# Nanobody variants against the bacterial ribosomal protein S18 acetylase RimI

Target sequence: MTAIQLAQPRDAEAIAAFANGSFTHTFGHIYDPADLSTFLAGWNPPERVRAQIASDDHDVALVRNEAGAILGYIKMGPVDFELPAEQPTDNAVELHQLYVAEAAKGTGVAVALMEWGIAWARERASILYLTVFTENDRAQAFYRRYGFYDVGRNEFRVGNHIDEDRFFRLDL

Starting nanobody, numbered sequentially rather than by an antibody scheme: QLQLVESGGGLVQAGGSLRLSCTASGSTYSMGWFRQGPGKEREFVAVIRRSNGRTYYVDSVKGRFTISRDNAKNTLYLQMNSLKSEDTAVYYCAAMALGGDYFEYWGKGTRVTVSS

Computed backbone of the complex, before any changes:
Amino acid sequence: MTAIQLAQPRDAEAIAAFANGSFTHTFGHIYDPADLSTFLAGWNPPERVRAQIASDDHDVALVRNEAGAILGYIKMGPVDFELPAEQPTDNAVELHQLYVAEAAKGTGVAVALMEWGIAWARERASILYLTVFTENDRAQAFYRRYGFYDVGRNEFRVGNHIDEDRFFRLDL
Amino acid sequence: QLQLVESGGGLVQAGGSLRLSCTASGSTYSMGWFRQGPGKEREFVAVIRRSNGRTYYVDSVKGRFTISRDNAKNTLYLQMNSLKSEDTAVYYCAAMALGGDYFEYWGKGTRVTVSS
């Protein structure tokens, strides 16, 4: 059903636009428009995405429909956030981003991307971390079905707004 | 500090070939070539990963340019064939740091001029 493709450097602009659109659709109403605009400009600039596609330590994968539009993508890489002191980082990787278009929710795209990400992580580490918004019950339920569990509090900042995320951990 | 030194630039007629080299002062991860043409912004040209040798190219050079690396010599290459006037630019070597998601190290560039 769902064919996962490794991203190419020419996909960087489309991925950046998709990521910004997905974030804005889900969370944009929470933030001041100027703060949101500044955050988005620095979050996934196309040149950063292109570099991540090229990076030895990252892989970016995506799913498209038949017309070539992105239905979802996942970005995997090294742990890039500050974990609670008791959490190990030496043999760990991070699910940096997993986004699925609204029209593709419930169609198996998120499952396919998550399974690809877990397989990627198993080849590289014994622990997989991610963060998830405290109020995003749907996403938390999704991750818990794969065996992720909560290991602490994280702060997520967009301009002057501070939101609470949770660190989730999967033992591989 | 990691240093990158490009060489091999010069003047060449359209249809001709050049081979660029970039020697790094130490081991690197992903390395790539970028270029900046007259009055233009710097653009991605090609990249090669250290870990698996996977390569990527901008569409305008695909089939004409070949990126390669010699890890024992810490040297990156760009073989440029079937050169066009649009390929005229300063070519920069770039490399990523460990665990990086950006090109941290840059050379000073080598000029390539393609005349008709």

All structures and binding outcomes here are predictions, with no measurements behind them.

## Around target Ala54 and Ser55

The first design carries G100P, which is expected to reduce affinity. Binder Gly100 makes a backbone hydrogen bond to target Ser55, whereas the proline variant cannot be placed reliably on the target. Proline restricts the backbone and has no amide hydrogen, either of which could upset that bond. The starting sequence remains the parent, the best design so far and the base for each new edit.

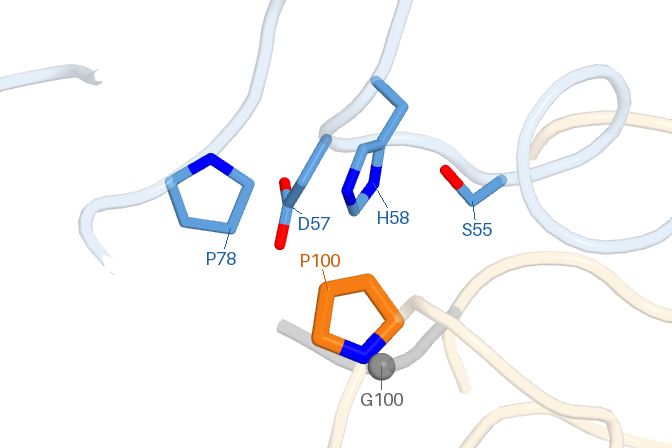
G100P near target Ser55, Asp57, His58 and Pro78, with the old side chain in gray, the new one in orange and target residues in blue. The close-ups each come from a single predicted structure, whose polar contacts are dashed; some don't hold up in repeat predictions, and the text doesn't count them.

With Y56V, computed binding goes down. Binder Tyr56 lies across target Gln8, Pro9, Ile53 and Ala54, bridging two stretches that are distant in sequence. Valine is probably too short to span them, although the variant's binding mode is uncertain.

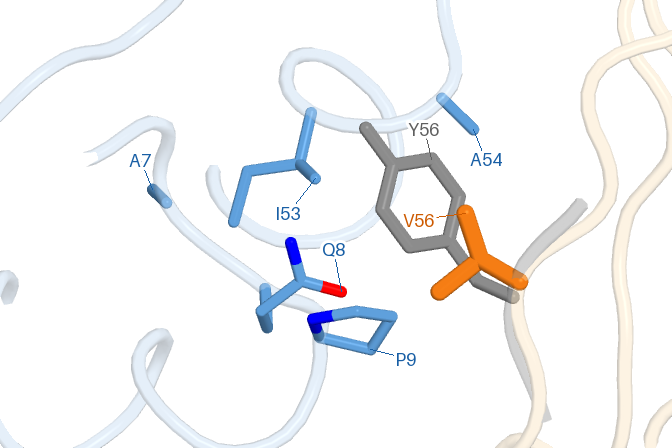
Y56V beside target Gln8, Pro9, Ile53 and Ala54.

S30T is expected to enhance affinity. Binder Ser30 hydrogen bonds to the backbone of target Ala54 and has several hydrogen bonds with target Asp56. Threonine keeps these and also rests against Ala54, which suggests that its extra methyl group adds packing without displacing the hydroxyl. This design becomes the parent.

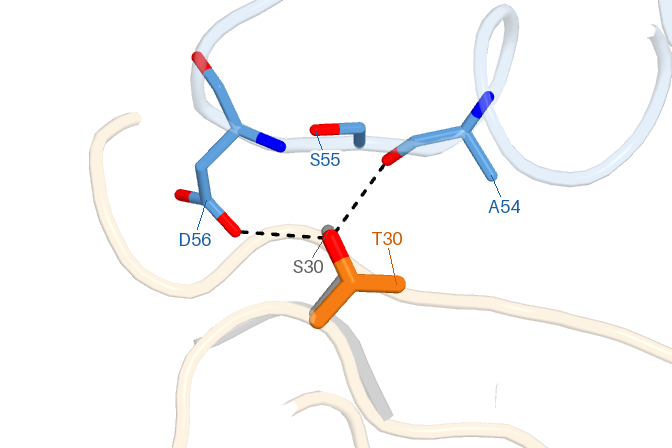
S30T with target Ala54, Ser55 and Asp56.

## Binder Arg49 and Met96

The R49T design is expected to be a much weaker binder. In the parent, Arg49 hydrogen bonds to the backbone of target Ile53, Ala54, Ser55 and His58, lies along target residues 54 to 56, and forms a salt bridge with target Asp59. Arginine suits this spot, where a helix ends and leaves carbonyls available to a positive donor. The variant has no dependable pose, and threonine presumably cannot reach this network.

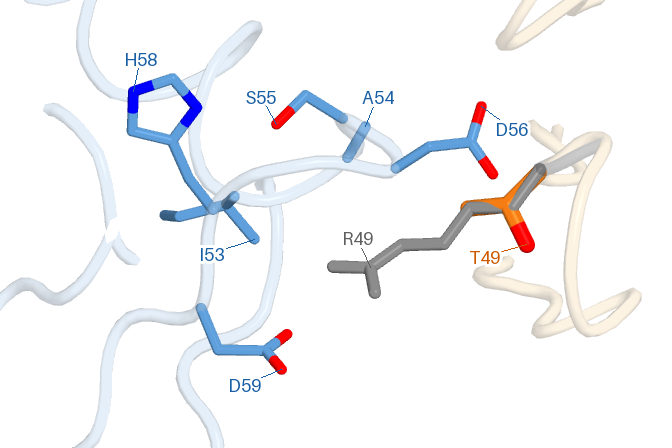
R49T facing target Ile53 to Asp56, His58 and Asp59.

R49Y puts a bulkier residue at the same position, and computed binding goes down sharply. No convincing complex emerges. Size alone seems insufficient, since a rigid, neutral ring with a single hydroxyl cannot reproduce arginine's spread of hydrogen bonds or its pairing with target Asp59.

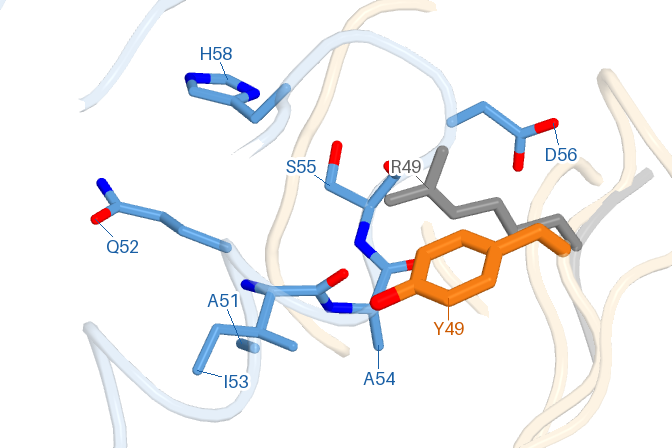
R49Y laid onto the parent's pose, with target Ala51 to Asp56 and His58.

M96T is expected to reduce affinity greatly. Binder Met96 covers target Ala51 and Ser55, small residues that a long, flexible side chain can settle over. The shorter, more polar threonine may leave that surface bare, but its placement is too uncertain to tell. The parent still carries only S30T.

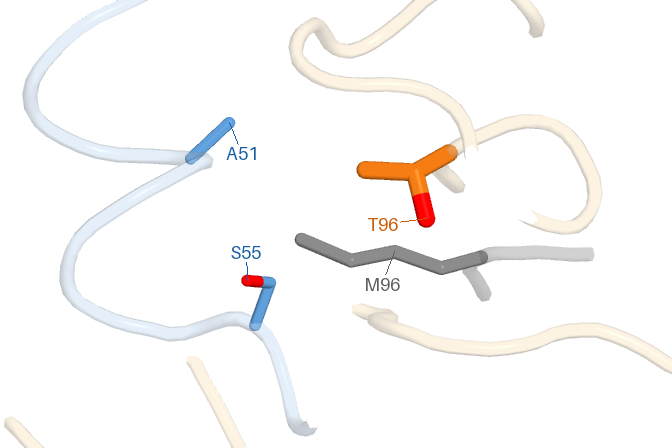
M96T next to target Ala51 and Ser55.

## The acidic stretch from target Asp56 to Asp59

With S51T, computed binding goes up. Binder Ser51 hydrogen bonds to target Asp56 through both backbone and side chain, and threonine retains these bonds while also packing against the aspartate. As at binder position 30, the likely benefit is a closer fit around a preserved hydroxyl. The parent is now S30T/S51T.

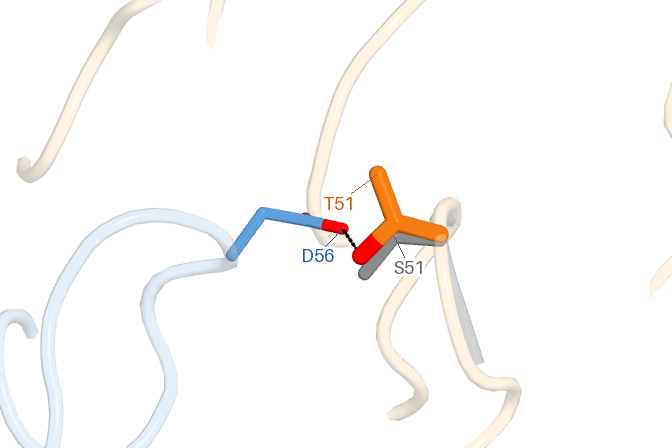
S51T at target Asp56.

Editing that position again, T51N leaves expected affinity about the same. Asparagine keeps the backbone hydrogen bond and the packing with target Asp56 but loses the side-chain bond. Nearby, target Asp57 gains a hydrogen bond from the backbone of binder Gly99 and loses contact with binder Tyr29. These shifts may offset one another, and the parent keeps Thr51.

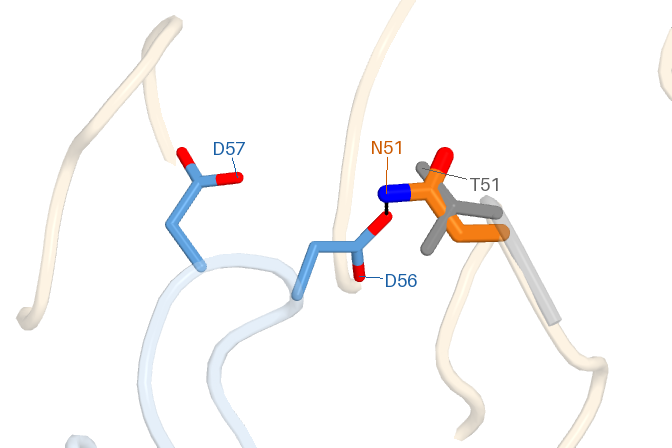
T51N with target Asp56 and Asp57.

The R54Y design is expected to be a weaker binder. Binder Arg54 forms a salt bridge with target Asp59, whereas tyrosine only grazes target Leu6. A separate salt bridge, from the binder's own Asp59 to target Arg10, also disappears, and target Asp57 again trades binder Tyr29 for Gly99. Lost charge pairing is the most plausible cause, and the edit is not kept.

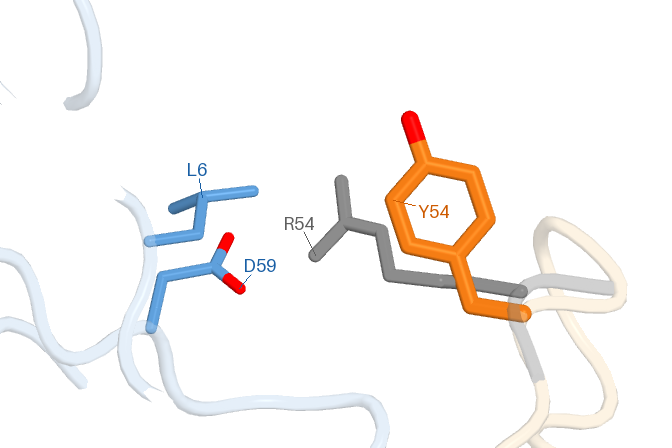
R54Y with target Leu6 and Asp59.

For R49L, computed binding goes down steeply, and the nanobody finds no well-defined position. Leucine might mimic the aliphatic stem of binder Arg49, but its side chain offers nothing to the target's backbone carbonyls or to target Asp59.

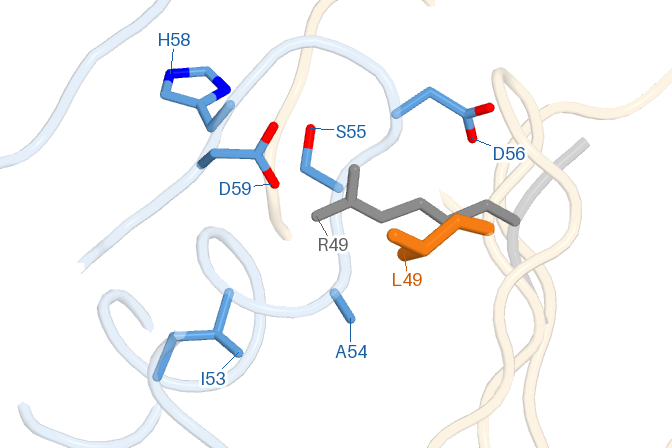
R49L overlaid on the parent's pose, with target Ile53 to Asp56, His58 and Asp59.

The Y29G design is expected to be a stronger binder. Binder Tyr29 leans on target Asp56 and Asp57, while glycine hardly meets Asp56, and binder Thr30 also loses hydrogen bonds to that aspartate. These losses do not explain the gain. Glycine may let the loop relax, but that is conjecture. The parent becomes Y29G/S30T/S51T.

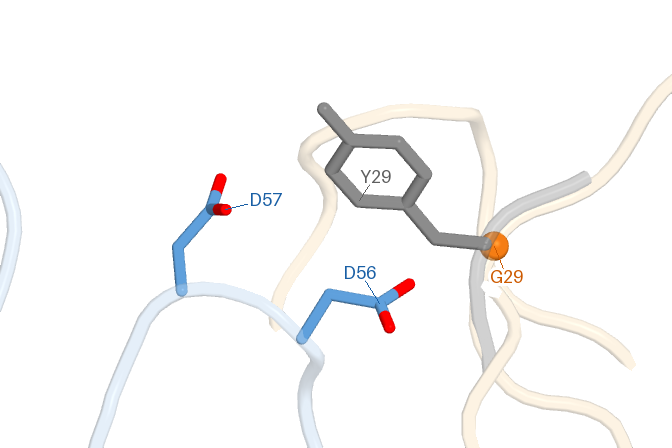
Y29G beside target Asp56 and Asp57.

R49K, which preserves the positive charge, is expected to reduce affinity. Lysine keeps the salt bridge with target Asp59 and the bonds to the backbone of target Ile53 and Ser55. It loses those to target Ala54 and His58, and its packing shifts from target Asp56 toward Ala54. Binder Asp101 also loses a hydrogen bond to target Gln52. The penalty is milder than for the neutral replacements, suggesting that charge does part of the work and arginine's broad guanidinium group adds more. Arg49 stays.

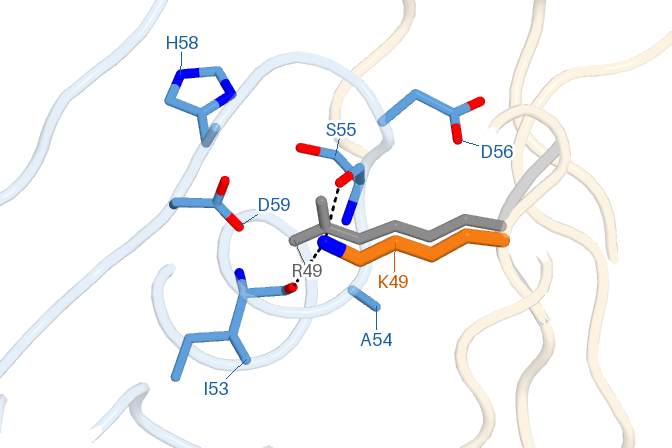
R49K among target Ile53 to Asp56, His58 and Asp59.

## The helix face at target Ala51 and Ala54

With T30F, the nanobody is expected to be a far weaker binder. The parent's Thr30 sits against target Ala54 and hydrogen bonds to its backbone. Phenylalanine has no hydroxyl and is probably too large for so close an approach, though there is no trustworthy pose to confirm this.

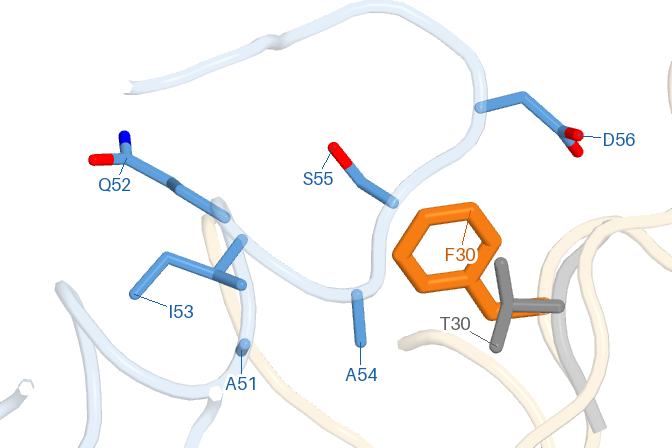
T30F placed on the parent's pose, with target Ala51 to Asp56.

V47L is expected to enhance affinity. Binder Val47 scarcely reaches target Ala54, and the longer leucine closes the gap. Its neighbours adjust too: binder Phe44 gains contact with target Arg50, while binder Tyr56 exchanges packing on target Gln8 and Ile53 for packing on Ala54 and a hydrogen bond to the Ile53 backbone. A snugger nonpolar enclosure of the alanine is the likely reason. The parent takes on V47L.

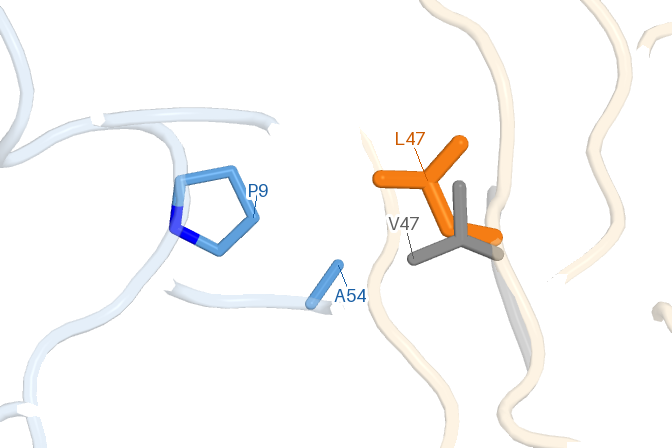
V47L with target Pro9 and Ala54.

Y56S sends computed binding far down. In the parent, Tyr56 covers target Pro9 and Ala54 and bonds to the backbone of target Ile53, but the serine variant has no settled binding mode. Together with Y56V, this suggests that the position needs the ring's reach and surface, which neither a small polar nor a small nonpolar residue supplies.

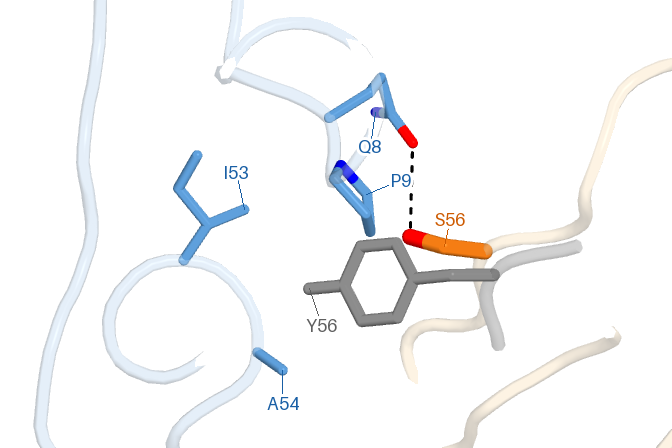
Y56S near target Gln8, Pro9, Ile53 and Ala54.

R49L, now made in the parent that includes Y29G and V47L, is again expected to reduce affinity severely. The edit removes the same bonds to the target backbone and the salt bridge with target Asp59, and the complex is again poorly defined. Gains elsewhere apparently cannot make up for the arginine.

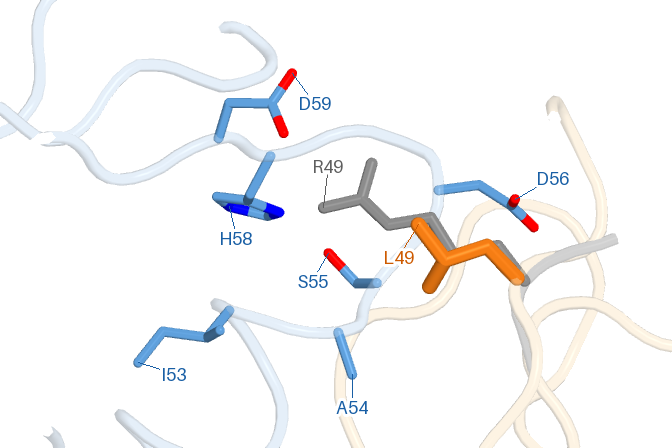
R49L superimposed on the current parent's pose, with target Ile53 to Asp56, His58 and Asp59.

With M96L, computed binding is essentially unchanged. Leucine keeps methionine's contact with target Ser55 and loses the one with target Ala51, while binder Leu47 picks up target Pro9. Set against M96T, this suggests that a sizeable nonpolar side chain matters more than methionine itself. The parent keeps Met96.

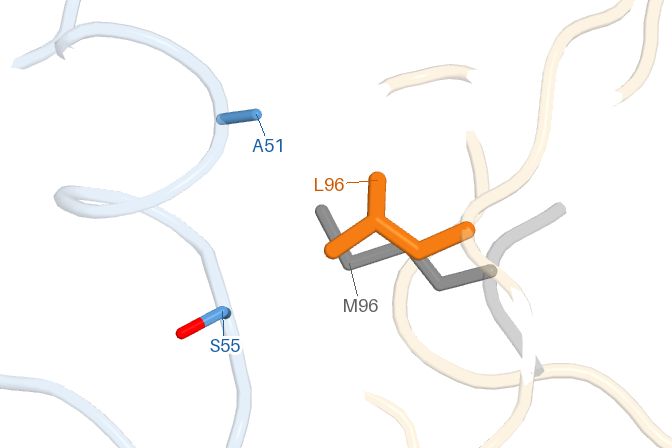
M96L next to target Ala51 and Ser55.

## The whole interface

The best design is Y29G/S30T/V47L/S51T. It is expected to be a much stronger binder than the starting nanobody, and its interface is predicted with confidence.

Final sequence: QLQLVESGGGLVQAGGSLRLSCTASGSTGTMGWFRQGPGKEREFVALIRRTNGRTYYVDSVKGRFTISRDNAKNTLYLQMNSLKSEDTAVYYCAAMALGGDYFEYWGKGTRVTVSS

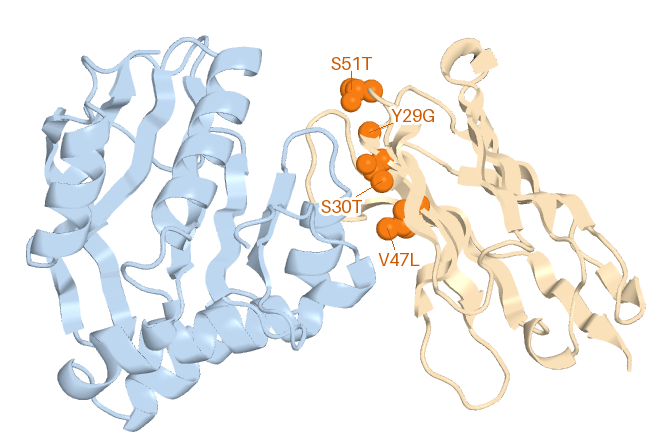
The final complex, with the target in pale blue, the binder in pale orange and the Y29G/S30T/V47L/S51T positions as orange spheres.

The predictions favor a binder that grips the end of the target helix and the acidic stretch after it, from Ile53 to Asp59. Binder Arg49 is central, combining backbone hydrogen bonds with a salt bridge, and even lysine falls short there. Binder position 54 also does better with arginine than with tyrosine. Threonine is preferred over serine at binder positions 30 and 51, with asparagine about equal at 51, and glycine is preferred over tyrosine at 29.

Around this polar core, the predictions favor side chains long enough to cover target Pro9, Ala54 and Ser55: leucine at binder position 47, tyrosine at 56, and methionine or leucine at 96. They argue against neutral residues at 49, short side chains at 56 or 96, a bulky ring at 30 and proline at 100.